User: What surface does this nanobody cover on its target, the ArnR1-like winged helix-turn-helix domain-containing protein from Candidatus Methanomassiliicoccus intestinalis?

Target: MELDKHQQAMIKHLFKNGRMKKSEVYTVVPTGGNRARKLDEMKSWGFVTYDLRKYENNTTFVELTEKGKMIAQRLIEIDQISEGKVPENQVL

Starting nanobody: QVQLVESGGGLVQTGGSLRLSCAASGRTSSIVFTGWFRQAPGKEREFVSSIYTQIPLTFYANSVKGRFTISRDNAKNTVYLQMNSLKAEDTAVYYCAAKVLLEDSDGSLYFEIYWGQGTQVTVSS

Folding the sequences together gives this model.
Amino acid sequence: MELDKHQQAMIKHLFKNGRMKKSEVYTVVPTGGNRARKLDEMKSWGFVTYDLRKYENNTTFVELTEKGKMIAQRLIEIDQISEGKVPENQVL
Amino acid sequence: QVQLVESGGGLVQTGGSLRLSCAASGRTSSIVFTGWFRQAPGKEREFVSSIYTQIPLTFYANSVKGRFTISRDNAKNTVYLQMNSLKAEDTAVYYCAAKVLLEDSDGSLYFEIYWGQGTQVTVSS
């Protein structure tokens, strides 16, 4: 599987802000950017989970899995390295 | 932005136990990872143990596996290192370090590492 720029944006958004409504995840991807399919792909890869709240107007909440959180951290580290913002000690 | 203070060091006999604490203050909600390192005189600082804030993952250097246990109390913003079966080679200054998630002015995310001042552990025969 390959994460595209929209999927990376959604994962980072979830990592920074935590559990949120599916509609809130979509805000980082342009309308018409296949955001529902792209999020569903990440669910199928085990990076996110959905929580449907039938008693809350059928609102679906999205949360990173443990694997998703690990992926998000590595994506942020890759960005940091490519931008020259490497921490003094990366051994952590 | 994040300050770390170690405590719990001291003098102990071989075979004894100590519990180190790393208390964090400031923007502690941004801490994603906390680790313990140690440095003996004339040696380079070496990794001891680490723990993630939001994932149940811990790591240990081979030299301490089975003897040391890392844990956290998120309500107190404190990470602990329980050190059992202490040996002379465990003598060192122990430092805690935290990896912190930050955001720059254009919204890009990055990590920064903050260090405590260290606490001395001395293991004698």
């Amino acid at each position: 599987m390959e994460l595209d720029k929209h999927q990376q944006a959604m994962i980072k958004h979830l990592f920074k802000n935590g559990r949120m409504k599916k509609s809130e995840v979509y805000t980082v991807v342009p309308t018409g950017g296949n955001r529902a399919r792209k999020l569903d792909e990440m669910k199928s890869w085990g990076f996110v989970t959905y929580d449907l709240r039938k008693y809350e107007n059928n609102t679906t909440f999205v949360e990173l899995t443990e694997k998703g959180k690990m992926i998000a951290q590595r994506l942020i580290e890759i960005d940091q390295i490519s931008e020259g913002k490497v921490p003094e000690n990366q051994v952590l | 932005q994040v300050q770390l203070v170690e405590s719990g060091g001291g003098l102990v006999q071989t075979g004894g136990s100590l519990r180190l604490s790393c208390a964090a203050s400031g923007r502690t909600s941004s801490i994603v990872f906390t680790g313990w390192f140690r440095q003996a005189p004339g040696k380079e600082r070496e990794f001891v143990s680490s723990i993630y804030t939001q994932i149940p993952l811990t790591f240990y250097a081979n030299s301490v596996k089975g003897r040391f246990t890392i844990s956290r109390d998120n309500a107190k913003n404190t990470v602990y290192l329980q050190m059992n079966s202490l040996k002379a080679e465990d003598t060192a200054v122990y430092y805690c370090a935290a990896k912190v998630l930050l955001e720059d002015s254009d919204g890009s995310l990055y990590f920064e590492i903050y260090w405590g001042q260290g606490t001395q552990v001395t293991v004698s025969s």

Advisor: It covers a helical face, including the target's F15, K16 and residues from E66 to Q80, and reaches the tail around L92. Numbering is sequential along each chain, without an antibody scheme. All structures and binding changes here come from computation, not laboratory measurement. Each mutant is built on the running best, initially the starting nanobody, and compared with it.

User: The first mutant is A98V/K99I/L109R. In CDR3, A98 has no steady contact, K99 forms a salt bridge with target E77, and L109 packs against target K16 and I76. Is predicted binding increased, decreased or unchanged?

Advisor: Decreased, and no reliable pose emerges. Isoleucine cannot keep the salt bridge, and arginine may repel target K16, but the mutations' effects can't be separated.

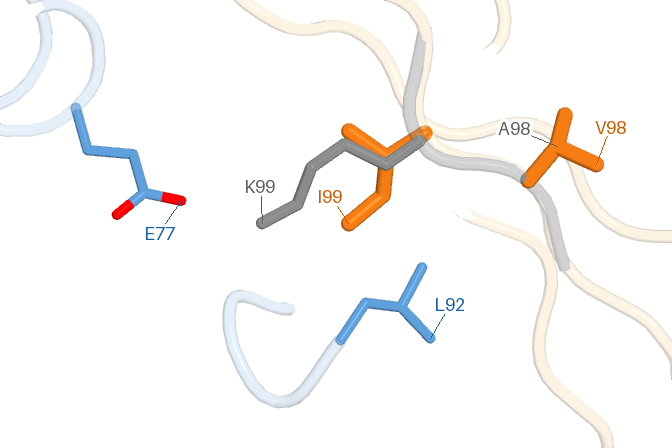
K99I and A98V overlaid on the earlier pose near target E77 and L92, with old side chains gray, new ones orange and target residues blue. Each close-up shows one of several predicted models, with close polar atoms joined by dashes; the text counts only contacts that most of the models share.

User: Tell me if P56F/E103D/S108A compromises binding. P56 in CDR2 rests on target E66, while in CDR3, E103 pairs with target K16 and S108 grazes target E83.

Advisor: Yes, predicted binding is compromised, and the pose is uncertain. Phenylalanine may reshape CDR2, or the shorter aspartate may struggle to reach target K16.

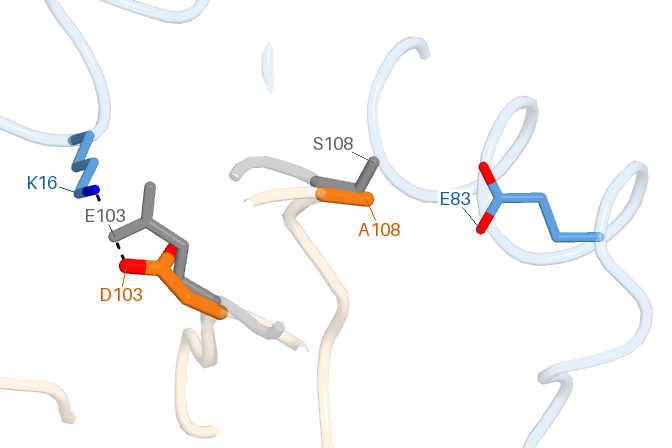
E103D and S108A with target K16 and E83.

User: F111 in CDR3 lies against target F15, Q73, I76 and E77, with a backbone hydrogen bond to target Q80. Is F111H harmful or helpful?

Advisor: Harmful, by the prediction, with no dependable placement. Histidine is smaller and more polar, so it probably fills this partly hydrophobic site poorly.

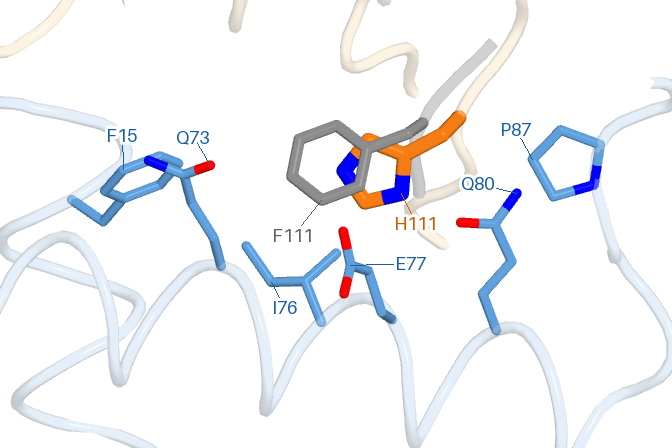
F111H overlaid on the earlier pose among target F15, Q73, I76, E77 and Q80.

User: L57 in CDR2 packs against target M70. Is L57R something I'd regret ordering, binding-wise?

Advisor: No, it improves predicted binding. R57 trades that contact for a salt bridge with target E66, suggesting that a long, positive side chain suits this acidic edge. This mutant becomes the running best.

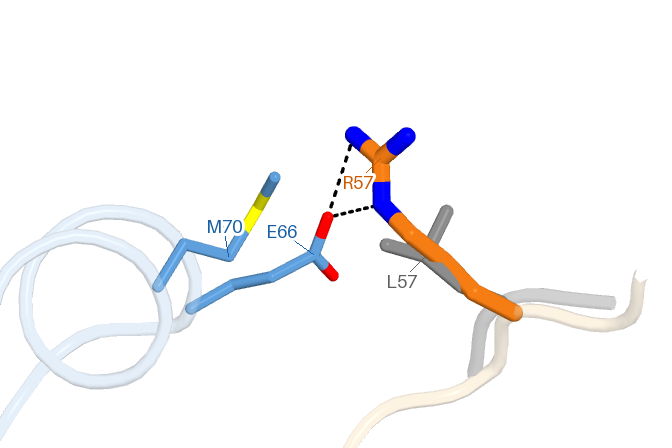
L57R with target E66 and M70.

User: I113 in CDR3 now leans on target L92. Is the I113V mutant worse at binding than the running best?

Advisor: No, they're predicted to be comparable. V113 touches target N89 instead, so the smaller hydrophobic side chain seems adequate here. The running best keeps I113.

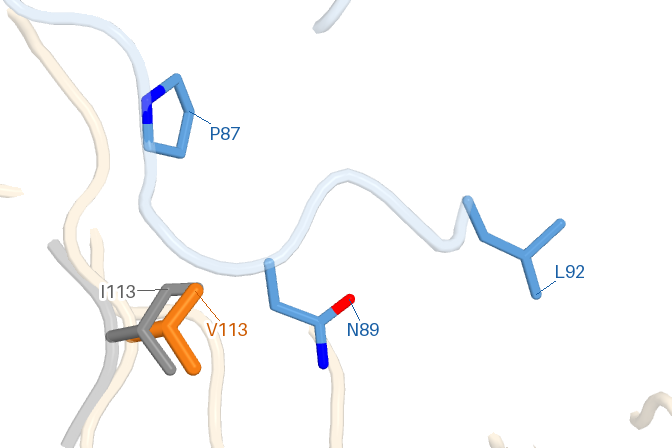
I113V with target P87, N89 and L92.

User: Assume F33I/Y52D/L102E were introduced. F33 in CDR1 contacts target L92, Y52 in CDR2 now only skims target M70, Q73 and R74, and L102 in CDR3 has no steady partner. Is binding predicted to drop?

Advisor: No, it's predicted to rise. I33 keeps the contact with target L92, D52 hydrogen-bonds to target Q73, and E102 remains unpaired. The binder's I55 also gains contact with target M70. Smaller side chains may let the loops sit closer, though no single mutation can take the credit. All three enter the running best.

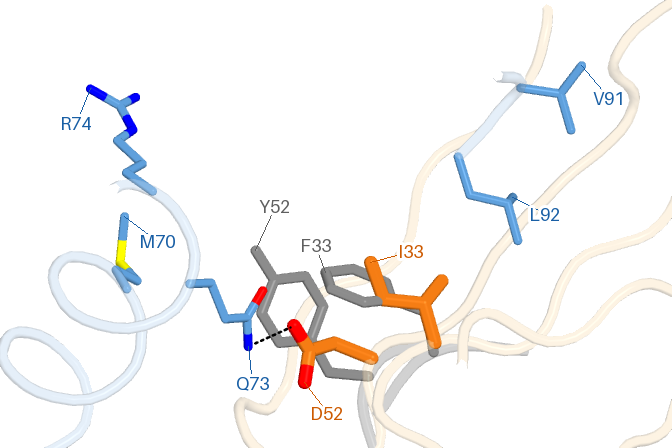
F33I and Y52D with target M70, Q73, R74 and L92.

User: In this running best, I113 packs against both P87 and L92 of the target. Classify the effect of I113T on binding.

Advisor: Sharply decreased in the prediction, with no trustworthy pose. Threonine is about valine's size, so its polar hydroxyl may be the trouble beside these nonpolar residues.

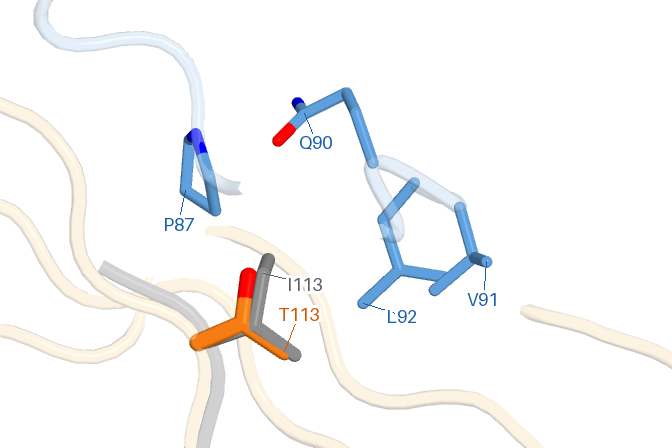
I113T overlaid on the earlier pose near target P87, V91 and L92.

User: Tell me if I55V/L109N/Y110I compromises binding. I55 spans target E66, K69 and M70, L109 meets target K16 and I76, and Y110 in CDR3 lies on target Q80.

Advisor: Yes, predicted binding is badly compromised, and the binder finds no clear position. Each mutation takes away packing surface, so the loss could come from any or all of them.

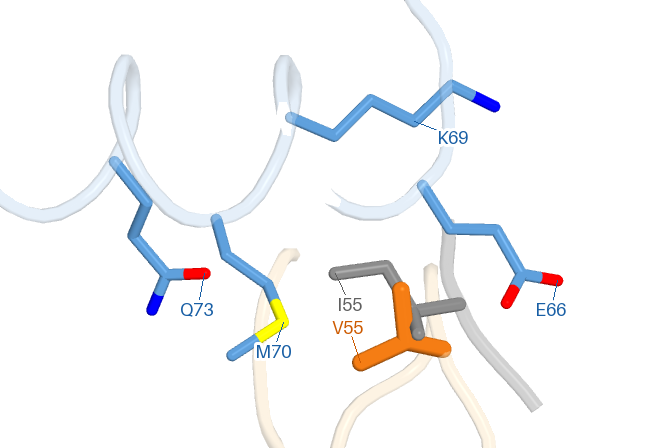
I55V with target E66, K69, M70 and Q73.

User: S30 in CDR1 has no steady contact, and I113 still rests on target P87 and L92. Is S30K/I113V harmful or helpful?

Advisor: Very harmful, according to the prediction. Neither new residue holds a contact, and the pose shifts, separating binder V32, I55 and K99 from target F15, E66 and L92, respectively. Valine was tolerated before, but on a different running best, so I can't simply blame S30K.

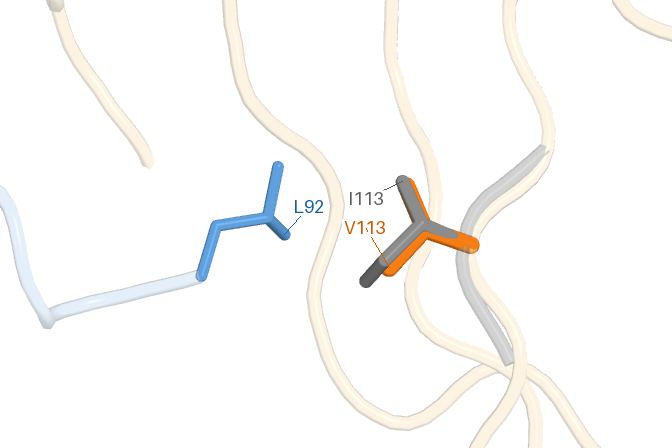
I113V near target L92, with the old binder overlaid on the new pose.

User: Would I regret ordering K99T/S108A/Y110H? Besides pairing with target E77, K99 now packs against target L92 and hydrogen-bonds to its backbone. S108 brushes target E83 and K85, and Y110 covers target Q80.

Advisor: Probably; predicted binding gets much worse, and the pose is unresolved. Threonine lacks the charge and reach to link the target's helix and tail, though the other mutations may contribute.

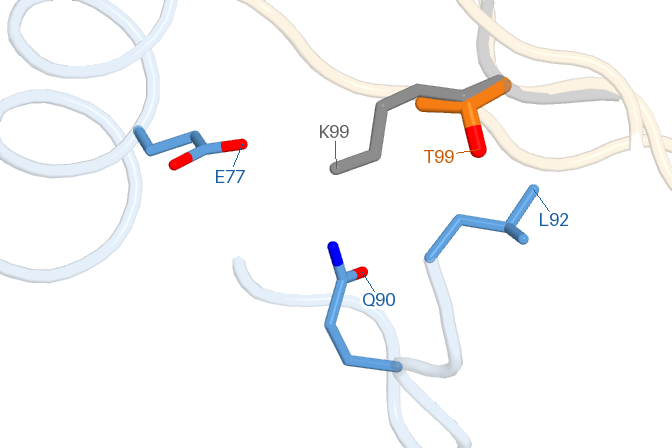
K99T overlaid on the earlier pose near target E77, Q90 and L92.

User: F111 still sits among target F15, Q73, I76 and E77, its backbone bonded to target Q80. Is F111N worse at binding than the running best?

Advisor: Yes, it's predicted to be far worse, without a credible pose. Like histidine, asparagine could in principle keep the backbone bond, which suggests that the large nonpolar ring is what matters.

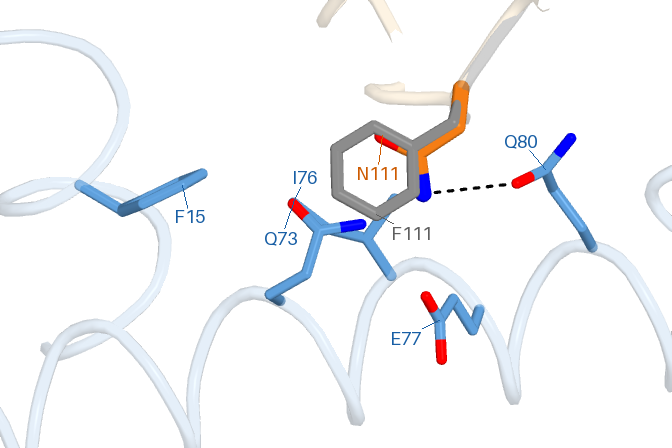
F111N with target F15, Q73, I76, E77 and Q80.

User: Assume D52E/L101Y were introduced. D52 hydrogen-bonds to target Q73, and L101 in CDR3 packs against target F15 and K16. Is binding predicted to drop?

Advisor: Yes, it's predicted to drop. E52 loses the hydrogen bond, and Y101 keeps only target F15. Binder Q54 and I113 gain packing on target K69 and Q90, respectively, but F111 loses target F15. The bulkier tyrosine may displace F111, although D52E could also matter.

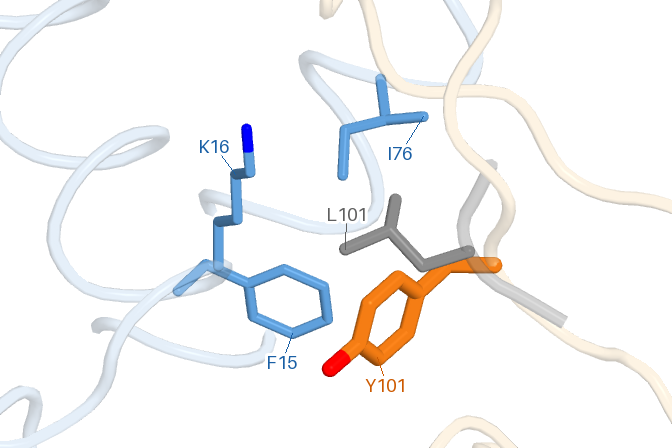
L101Y with target F15, K16 and I76.

User: S108 makes only glancing contact with target E83 and K85. Classify the effect of S108D.

Advisor: Predicted binding is greatly decreased. D108 has no steady partner, and the pose moves, pulling binder I55 off target M70 and binder P56 off target E66. Repulsion from target E83 or a change in loop shape is possible, but the contacts don't settle it.

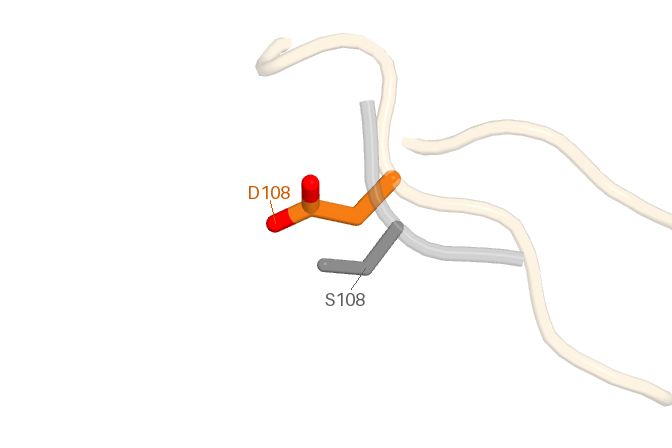
S108D, with the old binder overlaid on the new pose and no target residue close enough to draw.

User: Tell me if F111L/I113L compromises binding. F111 occupies its site by target F15, Q73, I76, E77 and Q80, and I113 contacts target P87 and L92.

Advisor: Yes, severely in the prediction, and no convincing pose remains. Both positions stay hydrophobic, so shape probably matters too, whether the ring at 111 or the branching at 113.

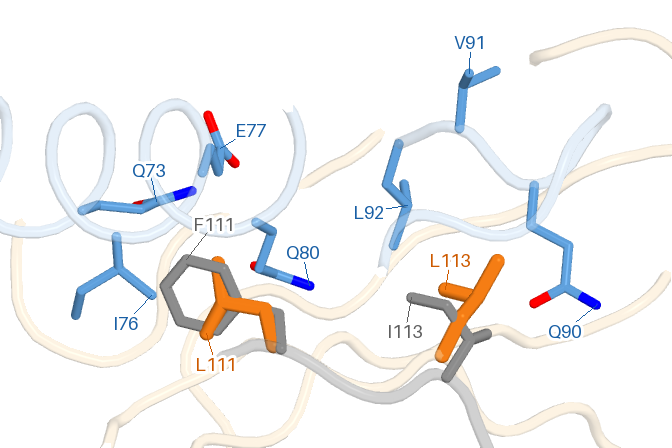
F111L and I113L with target Q73, I76, E77, Q80, V91 and L92.

User: Is I55Y/K99W/L109W harmful or helpful? I55 touches target E66, K69 and M70, K99 links target E77 and L92, and L109 touches target K16 and I76.

Advisor: Strongly harmful, as predicted binding goes, and the placement is unreliable. These large rings may crowd the interface, and tryptophan also forfeits the salt bridge.

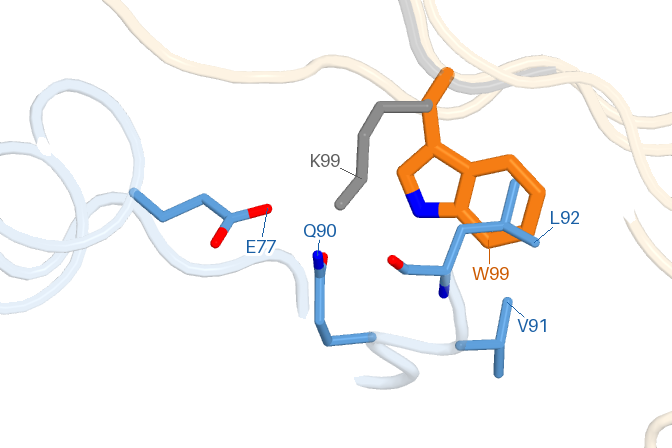
K99W overlaid on the earlier pose near target E77, Q90, V91 and L92.

User: I33 rests against target L92, and D52 hydrogen-bonds to target Q73. Is I33T/D52N something I'd regret ordering?

Advisor: No, binding is predicted to improve. T33 still packs against target L92, while N52 only grazes target Q73, so the hydrogen bond seems dispensable. The contacts don't explain the gain or show which mutation supplies it. Both join the running best.

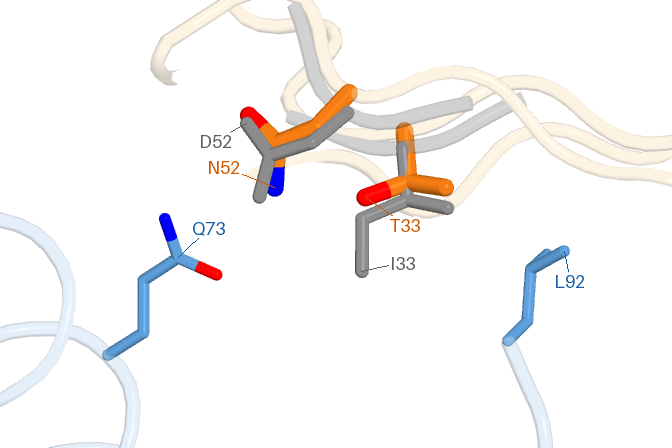
I33T and D52N with target Q73 and L92.

User: Is A97Y/Y110E/F111H worse than the running best? A97 at the base of CDR3 just reaches target L92, Y110 lies on target Q80, and F111 keeps its contacts around target F15 and I76.

Advisor: Yes, much worse in the prediction, with no settled pose. F111H was unfavorable alone on the starting nanobody, so it is a likely contributor. Added bulk at 97 and the lost ring at 110 may compound it.

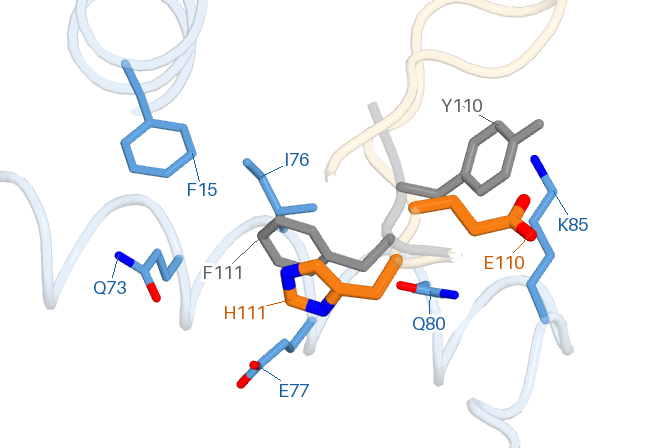
F111H and Y110E overlaid on the earlier pose near target F15, I76, E77, Q80 and K85.

User: Assume T34M/I113V were introduced. T34 in CDR1 lightly touches target L92, and I113 now packs against that residue alone. Is binding predicted to drop?

Advisor: No, it's predicted to stay about level. Neither new residue keeps a steady contact, suggesting that the rest of the interface can hold without them. The running best stands.

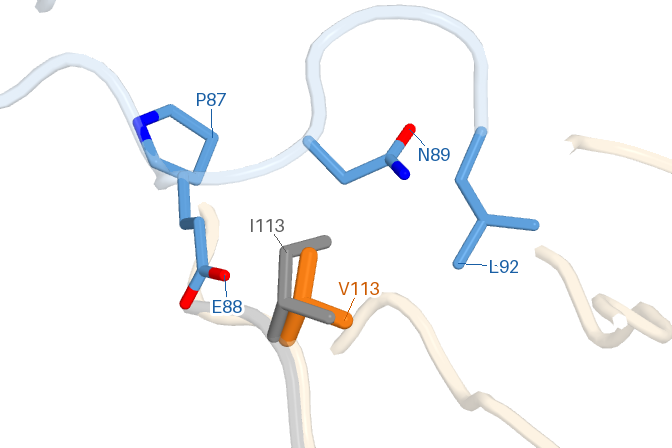
I113V with target P87, E88, N89 and L92.

User: Classify the effect of I113V alone, again starting from I113 against target L92.

Advisor: Essentially unchanged in the prediction. V113 only brushes target N89 and L92, so isoleucine's extra carbon seems to add little here. The running best retains I113.

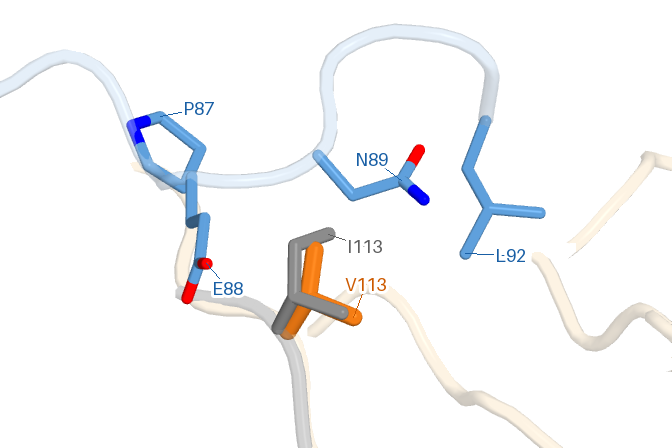
I113V beside target P87, E88, N89 and L92.

User: Which design comes out best overall, and what does this target want?

Advisor: The best carries F33T/Y52N/L57R/L102E relative to the start. Its predicted binding is far better, though confidence in the modelled interface is only moderate.

Final nanobody: QVQLVESGGGLVQTGGSLRLSCAASGRTSSIVTTGWFRQAPGKEREFVSSINTQIPRTFYANSVKGRFTISRDNAKNTVYLQMNSLKAEDTAVYYCAAKVLEEDSDGSLYFEIYWGQGTQVTVSS

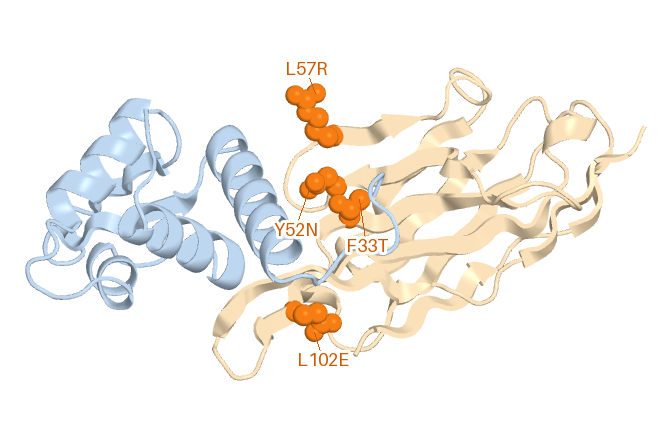
The whole final complex, with the target pale blue, the binder pale orange and side chains that differ from the start as orange spheres.

The predictions favor a hydrophobic center supplied by CDR3. The clearest requirement is phenylalanine at binder position 111, against target F15, Q73, I76 and E77. Around it, they favor keeping binder L101 on target F15 and K16, L109 on target K16 and I76, Y110 on target Q80, and I55 on target E66, K69 and M70, though these were only changed in combinations.

Complementary charges surround that center: binder K99 pairs with target E77, E103 with target K16, and D104 with target K85. Arginine is favored over leucine at binder position 57, although its salt bridge with target E66 is not a steady contact in the final model.

Near the target's tail, binder position 113 suits isoleucine, with valine tolerated in most settings. Compact threonine at 33 and asparagine at 52 are favored as a pair. The predictions argue against polar replacements at binder positions 111 and 113, aspartate at 108, and combinations that remove K99 or substantially resize the packing side chains.